Fitting an antibody to a loop of dTTP/UTP pyrophosphatase

How does an antibody grip a surface that is greasy in one spot and charged right beside it? At this site on a gammaproteobacterial dTTP/UTP pyrophosphatase, a leucine-rich helix end runs into an acidic loop, presenting hydrocarbon, carboxylates and exposed backbone close together.

The target: MIYLASQSPRRKALLQQLGVTFEQFSADIDETPEDAELPANYVSRMATEKAQKGWLLLPETDAAIVIAADTSVIHNQQILGKPANQQEFNQMLHALSDNSHEVLTAVSLKTPEQQKTVLVSSQVTFCELTQQQIDWYWQTQEPLDKAGGYAIQGLAAQFITHMQGSYSAVVGLPLFETAQLLQWAKVELYER

The starting antibody variable domains: VH: QVQLVQSGSEVKKPGASVKVSCKASGYTFTSYIMSWVRQAPGQGLEWMGWINVELGFTKYGNNLQGRVTVTTDTSTATAYMEVRSLTSDDTAVYYCARHAARSTKEKDYVWGQGTLVTVSS VL: DVVMTQSPLSLPVTLGQPASISCRSSQSLVNSDGTKYFNWFQQRPGQSPRRLIYKGSNRDSGVPDRFSGSGSGTTFTLKISRVEAEDVGIYYCMQSMTMPYTFGQGTKVEIK

Backbone model:
């Protein structure tokens, strides 16, 4: 059985595009960054620990593969989390306005004997944002549960002038790398 | 010592519901999986479902058609299994069974004593 | 659902002699890493079930070494090297590879 250790609707929809059957749950972990931890190491560790936690909670005698992911928006070497309020969101969008930023997504796959984690880096460029556009976007409520306060596949798409890297990774689950991990774990993708 | 003590036998009419309790002791209730298994008179074992207590995540048997609900109360270390819309085919002994998650040190299956539910008019 | 078929369904035995029970699944129960998602249970008369074997061949705590499990793929075997009076009861195989868990029909072991 394949499990997705995430309740994200975006990650569910993405994993469904690979045509695999899976179940979802949430595997809550301590998401506190370690001292002097680089963003790339943090994102990779979060994906790794979420998959480990989920796998450890499943029945000992069951066949299980657990997939987990973590996504961070990076600006000036800082992780932009989910906005807690409108003021924090406003600060995030002003920082991203007329600028390029990095999106890091890690995906980890845990099997009974092995685990492999892959980190994907992408760049996203925003147009200059007016205060009216920032205020409007907050009121849509789309930013509330999104790293960096935006969703590339949603209403913020009109603000994005360029991206380089993996679209699915920016959304929340890098599908090429996930497919490779599934093949590494000997899951059949092309015969159903 | 690990112990699962189930509620007493019940007699129900068709169409009613039954809720069986399973009180756990002697281990960390939230760290283990609780399964429910039934056995009709003179018949084999049928797995009904399990609950991952920590996650609150449940799985059920396909032929139960949404009639079964498994829950827990962590404050009393008690698992519950409810069967709705009872028919005579639901007459069985119902067992709770604790089994290991991968994180647990003790791997043994531990069974309750069973609860006879009789459905008759 | 994965169908589990036991053979024989009734097994009269002589004390001190070996006994063997077979179980066949409708699909492979062996993962790509070699792990076998297959279990044996014993139910003595009037008692709750007890797991004997998990992951194909591992004995649970307190299970005598006269019980052994073997097999791979779709065919698994429980052997009792020397049957004792306490071994009377019904034996069930169970697969845990695919939800829902499914049991075999049971094999009733009784003394001749």
């Amino acid at each position: 059985m394949i499990y997705l250790a995430s309740q994200s609707p975006r990650r569910k929809a993405l994993l469904q595009q690979l045509g695999v059957t899976f179940e979802q749950f949430s595997a809550d972990i301590d998401e506190t960054p370690e001292d002097a931890e680089l963003p790339a190491n943090y994102v990779s560790r979060m994906a790794t620990e979420k998959a480990q936690k989920g796998w450890l909670l499943l029945p000992e005698t069951d066949a299980a593969i657990v997939i987990a992911a973590d996504t961070s928006v990076i600006h000036n070497q800082q992780i932009l989390g989910k906005p807690a309020n409108q003021q924090e969101f406003n600060q995030m969008l002003h920082a991203l306005s007329d600028n390029s930023h990095e999106v890091l997504t890690a995906v980890s796959l845990k099997t009974p004997e092995q685990q492999k984690t892959v980190l994907v880096s992408s760049q996203v460029t925003f147009c200059e944002l007016t205060q009216q556009q920032i205020d409007w976007y907050w009121q849509t409520q789309e930013p509330l549960d999104k790293a960096g306060g935006y969703a590339i596949q949603g209403l913020a798409a009109q603000f994005i002038t360029h991206m380089q890297g993996s679209y699915s990774a920016v959304v929340g689950l890098p599908l090429f790398e996930t497919a490779q991990l599934l093949q590494w774990a000997k899951v059949e993708l092309y015969e159903r | 010592q690990v112990q699962l003590v189930q509620s007493g036998s019940e007699v129900k009419k068709p169409g009613a519901s039954v809720k069986v309790s399973c009180k756990a002791s002697g281990y960390t209730f939230t760290s283990y999986i609780m399964s429910w298994v039934r056995q009709a008179p003179g018949q084999g074992l049928e797995w009904m479902g399990w609950i991952n207590v920590e996650l609150g995540f449940t799985k059920y048997g396909n032929n139960l058609q949404g009639r079964v609900t498994v829950t827990t109360d962590t404050s009393t270390a008690t698992a519950y299994m409810e069967v709705r819309s009872l028919t005579s085919d639901d007459t069985a002994v119902y067992y709770c069974a604790r089994h290991a998650a991968r994180s647990t040190k003790e791997k043994d299956y531990v069974w309750g004593q069973g609860t006879l539910v009789t459905v008759s008019s | 659902d994965v169908v589990m078929t036991q053979s024989p369904l009734s097994l009269p035995v002589t004390l001190g002699q070996p006994a063997s029970i077979s179980c066949r699944s409708s699909q492979s129960l062996v993962n790509s890493d070699g792990t076998k998602y297959f279990n044996w249970f014993q139910q003595r008369p009037g008692q709750s079930p007890r797991r004997l074997i998990y992951k194909g061949s591992n004995r649970d705590s307190g299970v005598p070494d006269r019980f052994s499990g073997s097999g791979s793929g779709t065919t698994f075997t429980l052997k009792i090297s020397r049957v004792e009076a306490e071994d009377v009861g019904i034996y069930y195989c169970m697969q845990s590879m695919t939800m829902p868990y499914t049991f075999g029909q049971g094999t009733k072991v009784e003394i001749k």

Residues are numbered sequentially along each chain. All structures and outcomes here are computed predictions, judged at the interface rather than measured. Each mutant is built on the best design so far, the working design, and compared with it.

1. Would heavy-chain Asn52→Phe + heavy-chain Ala100→Leu + light-chain Ser96→Arg outcompete the working design? No, it is predicted to lose badly. The original residues hydrogen-bond to the backbone of target Leu57, Glu60 and Thr61, respectively, while the mutant cannot be placed reliably. Larger side chains may crowd these close approaches, but no single mutation can be blamed.

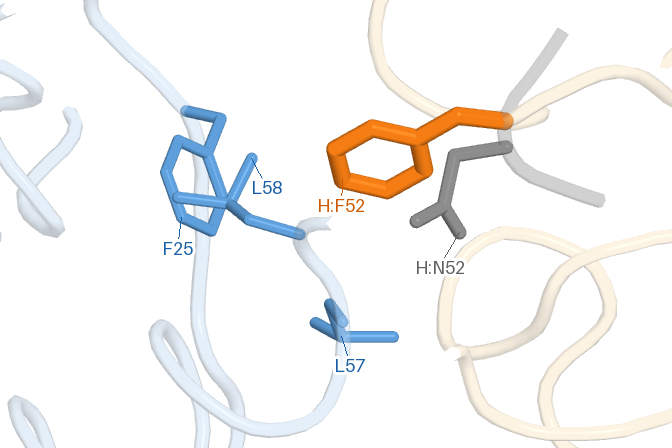
Heavy-chain Asn52→Phe, with the old side chain gray, the new one orange, and target Phe25, Leu57 and Leu58 blue. In every panel, a dashed line is a polar contact in that particular model; a bond that most other predictions lack is treated as absent in the text.

2. What do light-chain Asp33→Trp + Tyr37→Trp + Ser96→Tyr do to binding? They reduce predicted binding. Trp33 removes a like-charge pairing with target Glu113, and Trp37 shifts from target Thr61 toward Pro112. Tyr96 rests against target Thr61 without serine's hydrogen bond, and some neighboring packing disappears. The combined bulk may cost more than the charge relief returns.

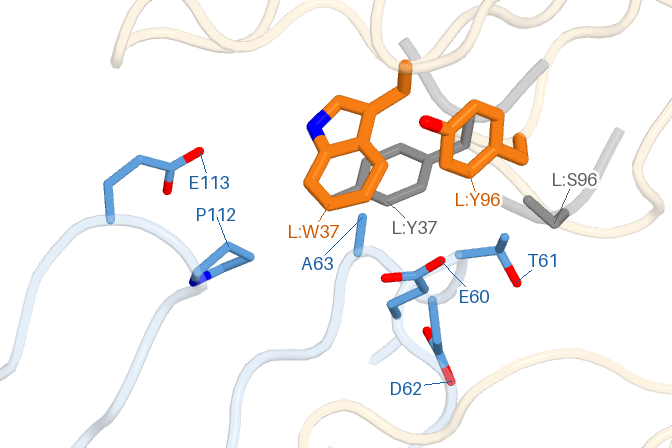
Light-chain Tyr37→Trp + Ser96→Tyr beside target Thr61, Asp62, Ala63 and Pro112.

3. With light-chain Ser32→Pro, would binding get stronger? No, it is expected to stay about the same. Serine has no consistent partner, whereas proline touches target Lys186. That extra contact apparently adds little, and serine stays.

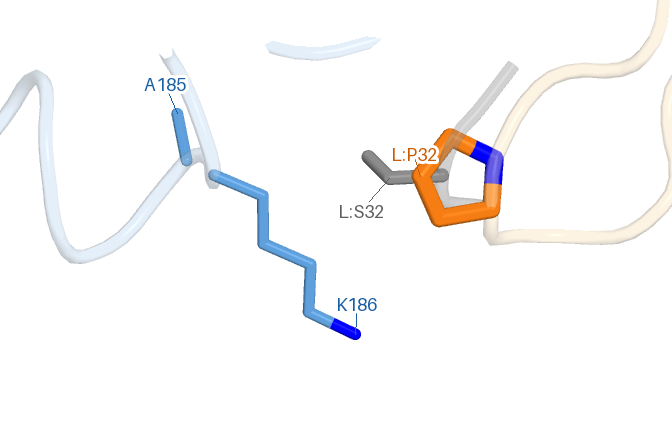
Light-chain Ser32→Pro near target Ala185 and Lys186.

4. Following heavy-chain Ile33→Thr, how does the mutant compare? It is predicted to bind far worse. Isoleucine lies against target Pro59, as does heavy-chain Trp50, and with threonine no dependable binding arrangement emerges. A shorter side chain bearing a hydroxyl is probably a poor partner for proline's nonpolar ring.

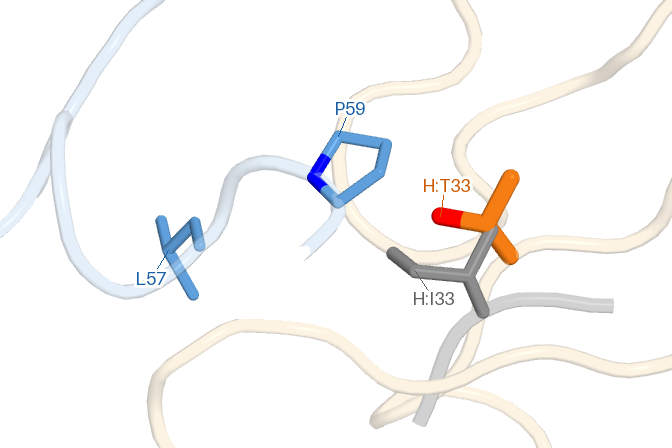
Heavy-chain Ile33→Thr beside target Leu57 and Pro59.

5. Does heavy-chain Ser103→Gly outperform the working design? No, modelled binding is on par, so serine stays. Glycine gives up serine's packing and side-chain hydrogen bond with target Leu56 but preserves the bond between their backbones. This suggests that the side chain is dispensable.

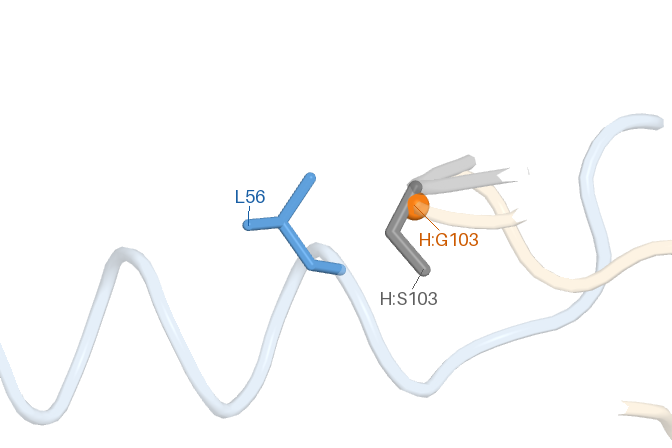
Heavy-chain Ser103→Gly next to target Leu56.

6. Would heavy-chain Ile33→Leu + light-chain Lys55→Arg + light-chain Ser96→Val beat the working design? No, it is expected to lose. Leu33 still meets target Pro59, and Arg55 keeps the salt bridge to target Glu60 while bonding to its backbone. Val96, lacking a hydroxyl, trades the hydrogen bond to target Thr61 for packing, and heavy-chain Lys107 loses its salt bridge to target Glu60. Those losses or leucine's different shape could be responsible.

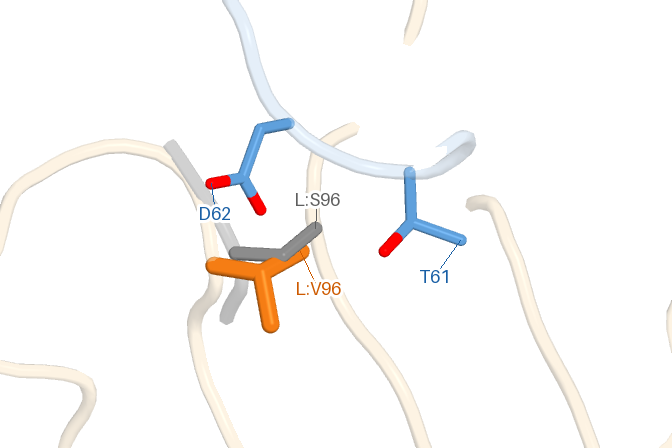
Light-chain Ser96→Val beside target Thr61 and Asp62.

7. What is the consequence of heavy-chain Arg102→Ser? Predicted binding falls. Serine retains the packing against target Trp55 and Leu56 and the backbone bonds to Leu56 and Leu58. It loses arginine's hydrogen bonds to the backbone of target Pro59 and Asp62 and its contact with Glu60, and the heavy-chain Lys107 salt bridge also goes. Arginine's reach and positive, hydrogen-donating tip seem well suited to this acidic loop.

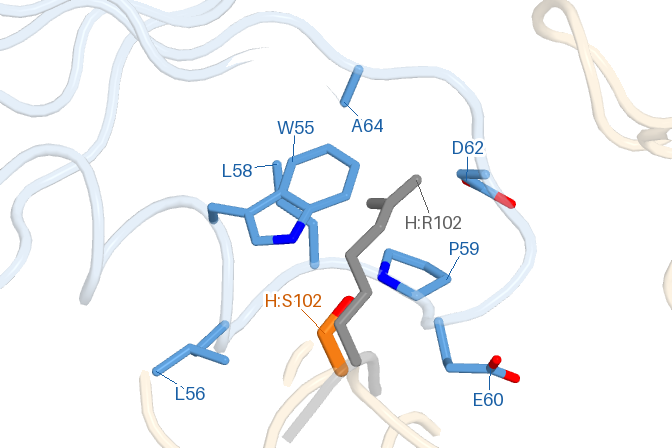
Heavy-chain Arg102→Ser among target Trp55, Leu56, Pro59, Glu60 and Asp62.

8. With heavy-chain Glu54→Ala + heavy-chain Arg102→Thr + light-chain Tyr37→Ile, would binding strengthen? No, it is predicted to weaken sharply. The mutations remove the glutamate that pairs with target Lys53, the arginine that reaches into the loop, and the ring covering target Thr61 to Ala63. No trustworthy complex results, and the individual costs cannot be separated.

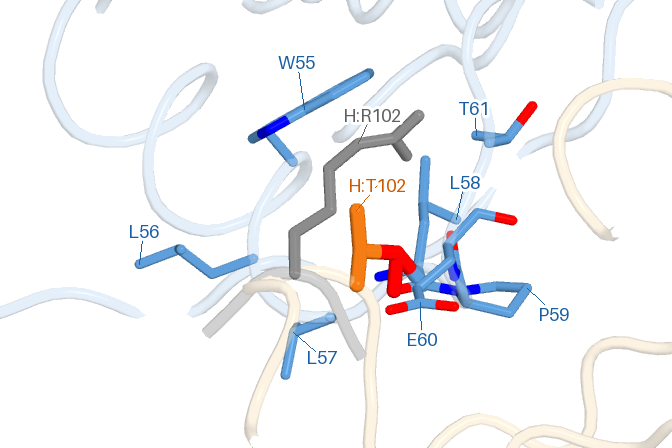
Heavy-chain Arg102→Thr alongside target Trp55 through Thr61.

9. How does light-chain Tyr37→Phe compare with the working design? It binds comparably in the model and is not kept. Phenylalanine covers target Thr61, Asp62 and Ala63 just as tyrosine does, suggesting that the ring matters more than its hydroxyl.

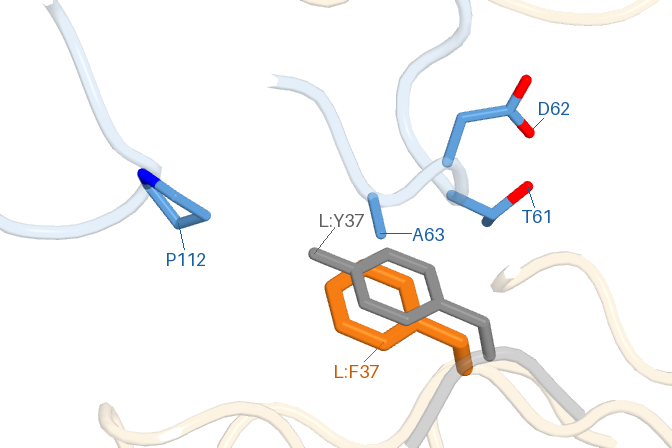
Light-chain Tyr37→Phe beside target Thr61, Asp62, Ala63 and Pro112.

10. Does heavy-chain Phe57→Leu outperform the working design? Yes, predicted binding improves, and this mutant becomes the working design. Leucine maintains the contact with target Tyr3, while nearby heavy-chain Leu55 gains one with target Leu58. A smaller, more flexible side chain may let this hydrophobic patch settle more closely.

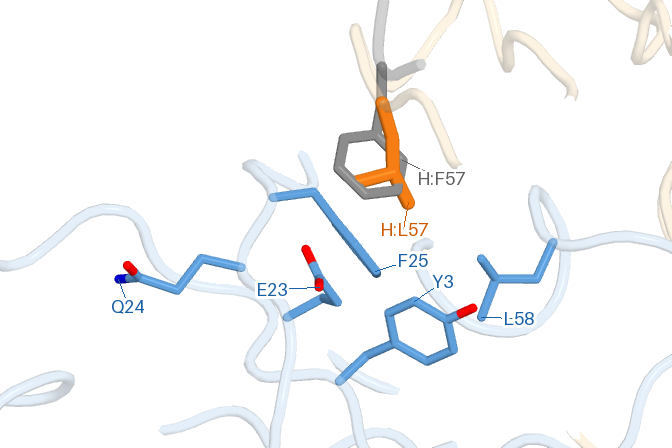
Heavy-chain Phe57→Leu near target Tyr3, Phe25 and Leu58.

11. Would heavy-chain Ile33→Val outcompete this new working design? No, the prediction is that it loses. Both residues touch target Pro59, so the contacts alone do not explain the drop. Valine is one carbon smaller and may fill the space less snugly, which would also fit the threonine result.

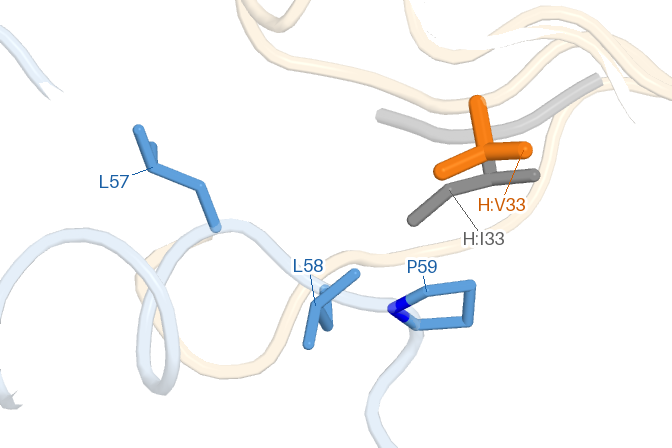
Heavy-chain Ile33→Val beside target Leu57, Leu58 and Pro59.

12. What follows from heavy-chain Ile33→Thr + Leu55→Phe + Arg102→Tyr? Computed binding is greatly reduced. The original residues engage target Pro59, the patch around Phe25, and the helix end and loop, respectively; the mutant's placement is too uncertain to interpret. Ile33→Thr already causes a large drop alone, so this says little about the other mutations.

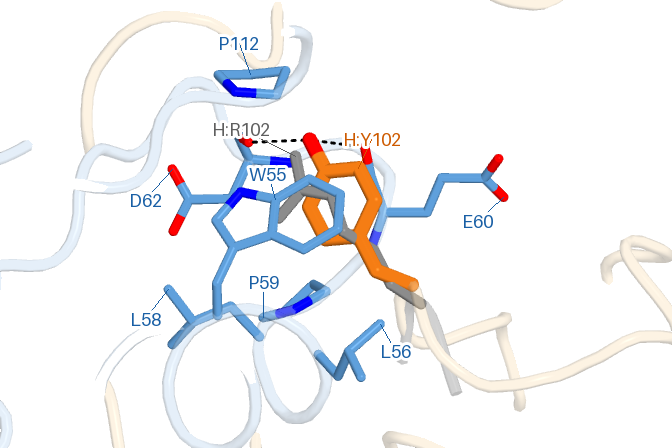
Heavy-chain Arg102→Tyr among target Trp55, Leu56, Glu60 and Asp62.

13. If the antibody carried light-chain Ser96→Thr, would it bind more strongly? No, predicted binding stays about the same. Threonine preserves the hydroxyl and the hydrogen bond to target Thr61's backbone, while light-chain Met99 picks up a contact with target Met1. The working design is unchanged.

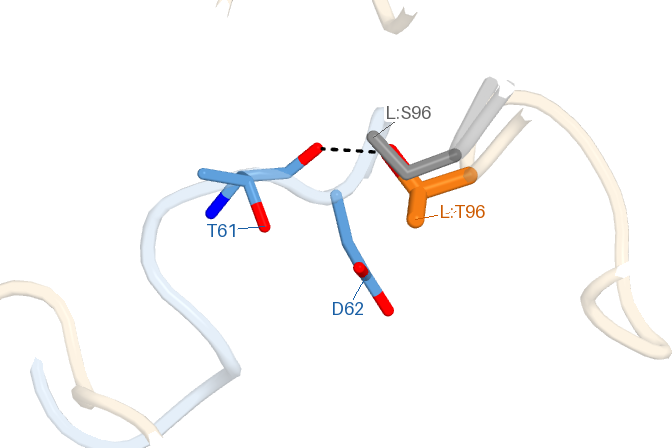
Light-chain Ser96→Thr next to target Thr61 and Asp62.

14. After heavy-chain Asn52→Val, how does binding compare? It is predicted to be similar, and asparagine stays. Valine replaces a hydrogen bond to target Leu57's backbone with packing against that residue, while heavy-chain Leu55 and light-chain Lys55 lose some contacts. The new nonpolar contact may offset those losses.

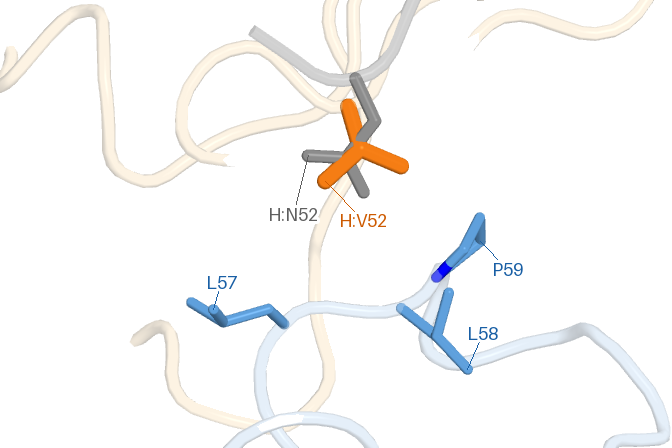
Heavy-chain Asn52→Val near target Leu57, Leu58 and Pro59.

15. Do light-chain Asn31→Asp + Thr35→Ile + Ser96→Thr outperform the working design? Yes, modelled binding improves, and all three are carried forward. Position 31 only grazes target Pro112 before and after, and Thr96 keeps the bond to target Thr61. Where Thr35 merely brushes target Glu113, Ile35 sits against Pro112. Since Ser96→Thr alone is neutral, this hydrophobic contact is a plausible explanation, though no mutant isolates it.

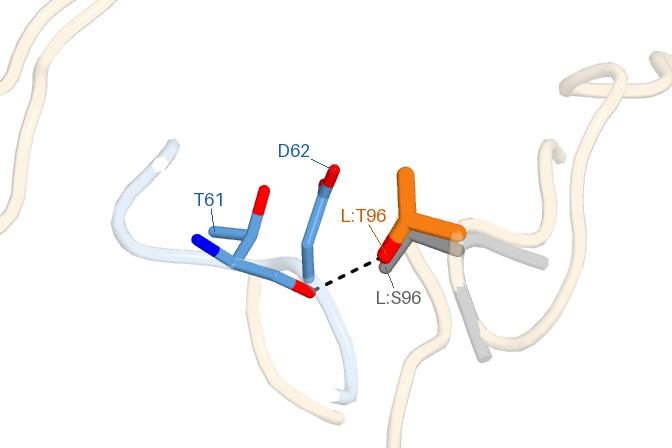
Light-chain Ser96→Thr with target Thr61 and Asp62.

16. Would heavy-chain Ala100→Ser + light-chain Ser32→Asn + light-chain Tyr54→Trp outcompete the working design? Plausibly not; they are evenly matched in the prediction, and the mutations are not kept. Ser100 adds a hydrogen bond to target Glu60, Asn32 meets target Lys186 more fully, and Trp54 extends its contact from target Thr61 to include Glu60. Light-chain Asp33 gains a bond to target Glu113's backbone, while light-chain Lys55 loses touch with target Thr61. The new polar contacts may only repay the cost of displacing water.

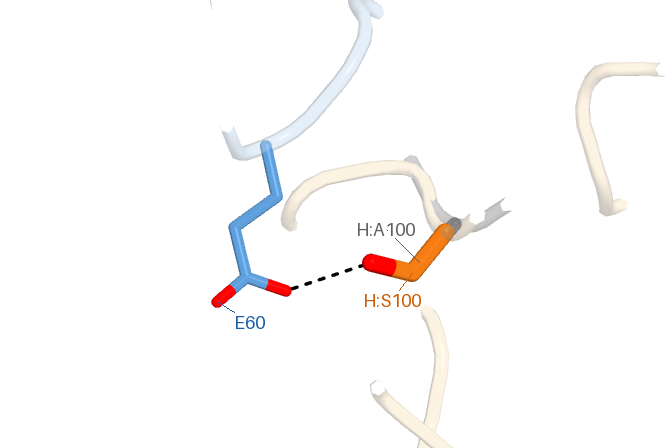
Heavy-chain Ala100→Ser beside target Glu60.

The best design overall carries heavy-chain Phe57→Leu with light-chain Asn31→Asp + Thr35→Ile + Ser96→Thr, and is predicted to bind far better than the start.

Its sequence: VH: QVQLVQSGSEVKKPGASVKVSCKASGYTFTSYIMSWVRQAPGQGLEWMGWINVELGLTKYGNNLQGRVTVTTDTSTATAYMEVRSLTSDDTAVYYCARHAARSTKEKDYVWGQGTLVTVSS VL: DVVMTQSPLSLPVTLGQPASISCRSSQSLVDSDGIKYFNWFQQRPGQSPRRLIYKGSNRDSGVPDRFSGSGSGTTFTLKISRVEAEDVGIYYCMQTMTMPYTFGQGTKVEIK

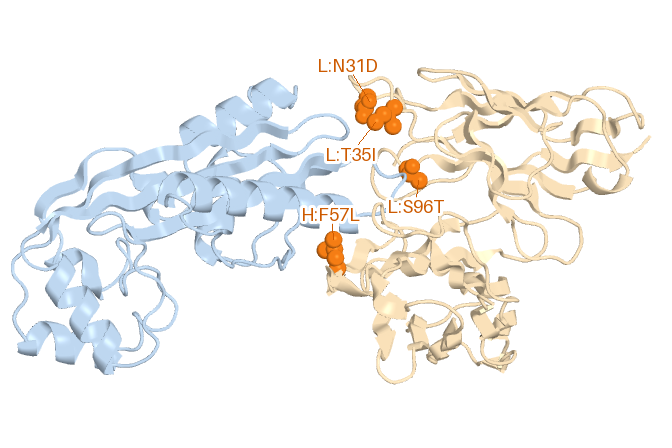
The final complex, with the target pale blue, the antibody pale orange and the mutated side chains as orange spheres.

So what does this target want? On the heavy chain, the predictions favor isoleucine at 33 against target Pro59, and arginine at 102 reaching the acidic loop's backbone. They prefer leucine to phenylalanine at heavy-chain 57, facing target Tyr3. Small residues at heavy-chain 100 and 103 suffice for backbone pairing, while heavy-chain Lys107 supplies a positive partner for target Glu60.

On the light chain, the predictions support tyrosine or phenylalanine at 37 over the loop, and serine or threonine at 96 to bond with target Thr61. They also favor isoleucine at 35 against target Pro112, at least in the company of light-chain Asp31 and Thr96.

They argue against shortening heavy-chain Ile33 or Arg102, and against installing several bulky residues around the loop at once. Extra contacts alone are a poor guide, since several mutants gain them with no predicted benefit.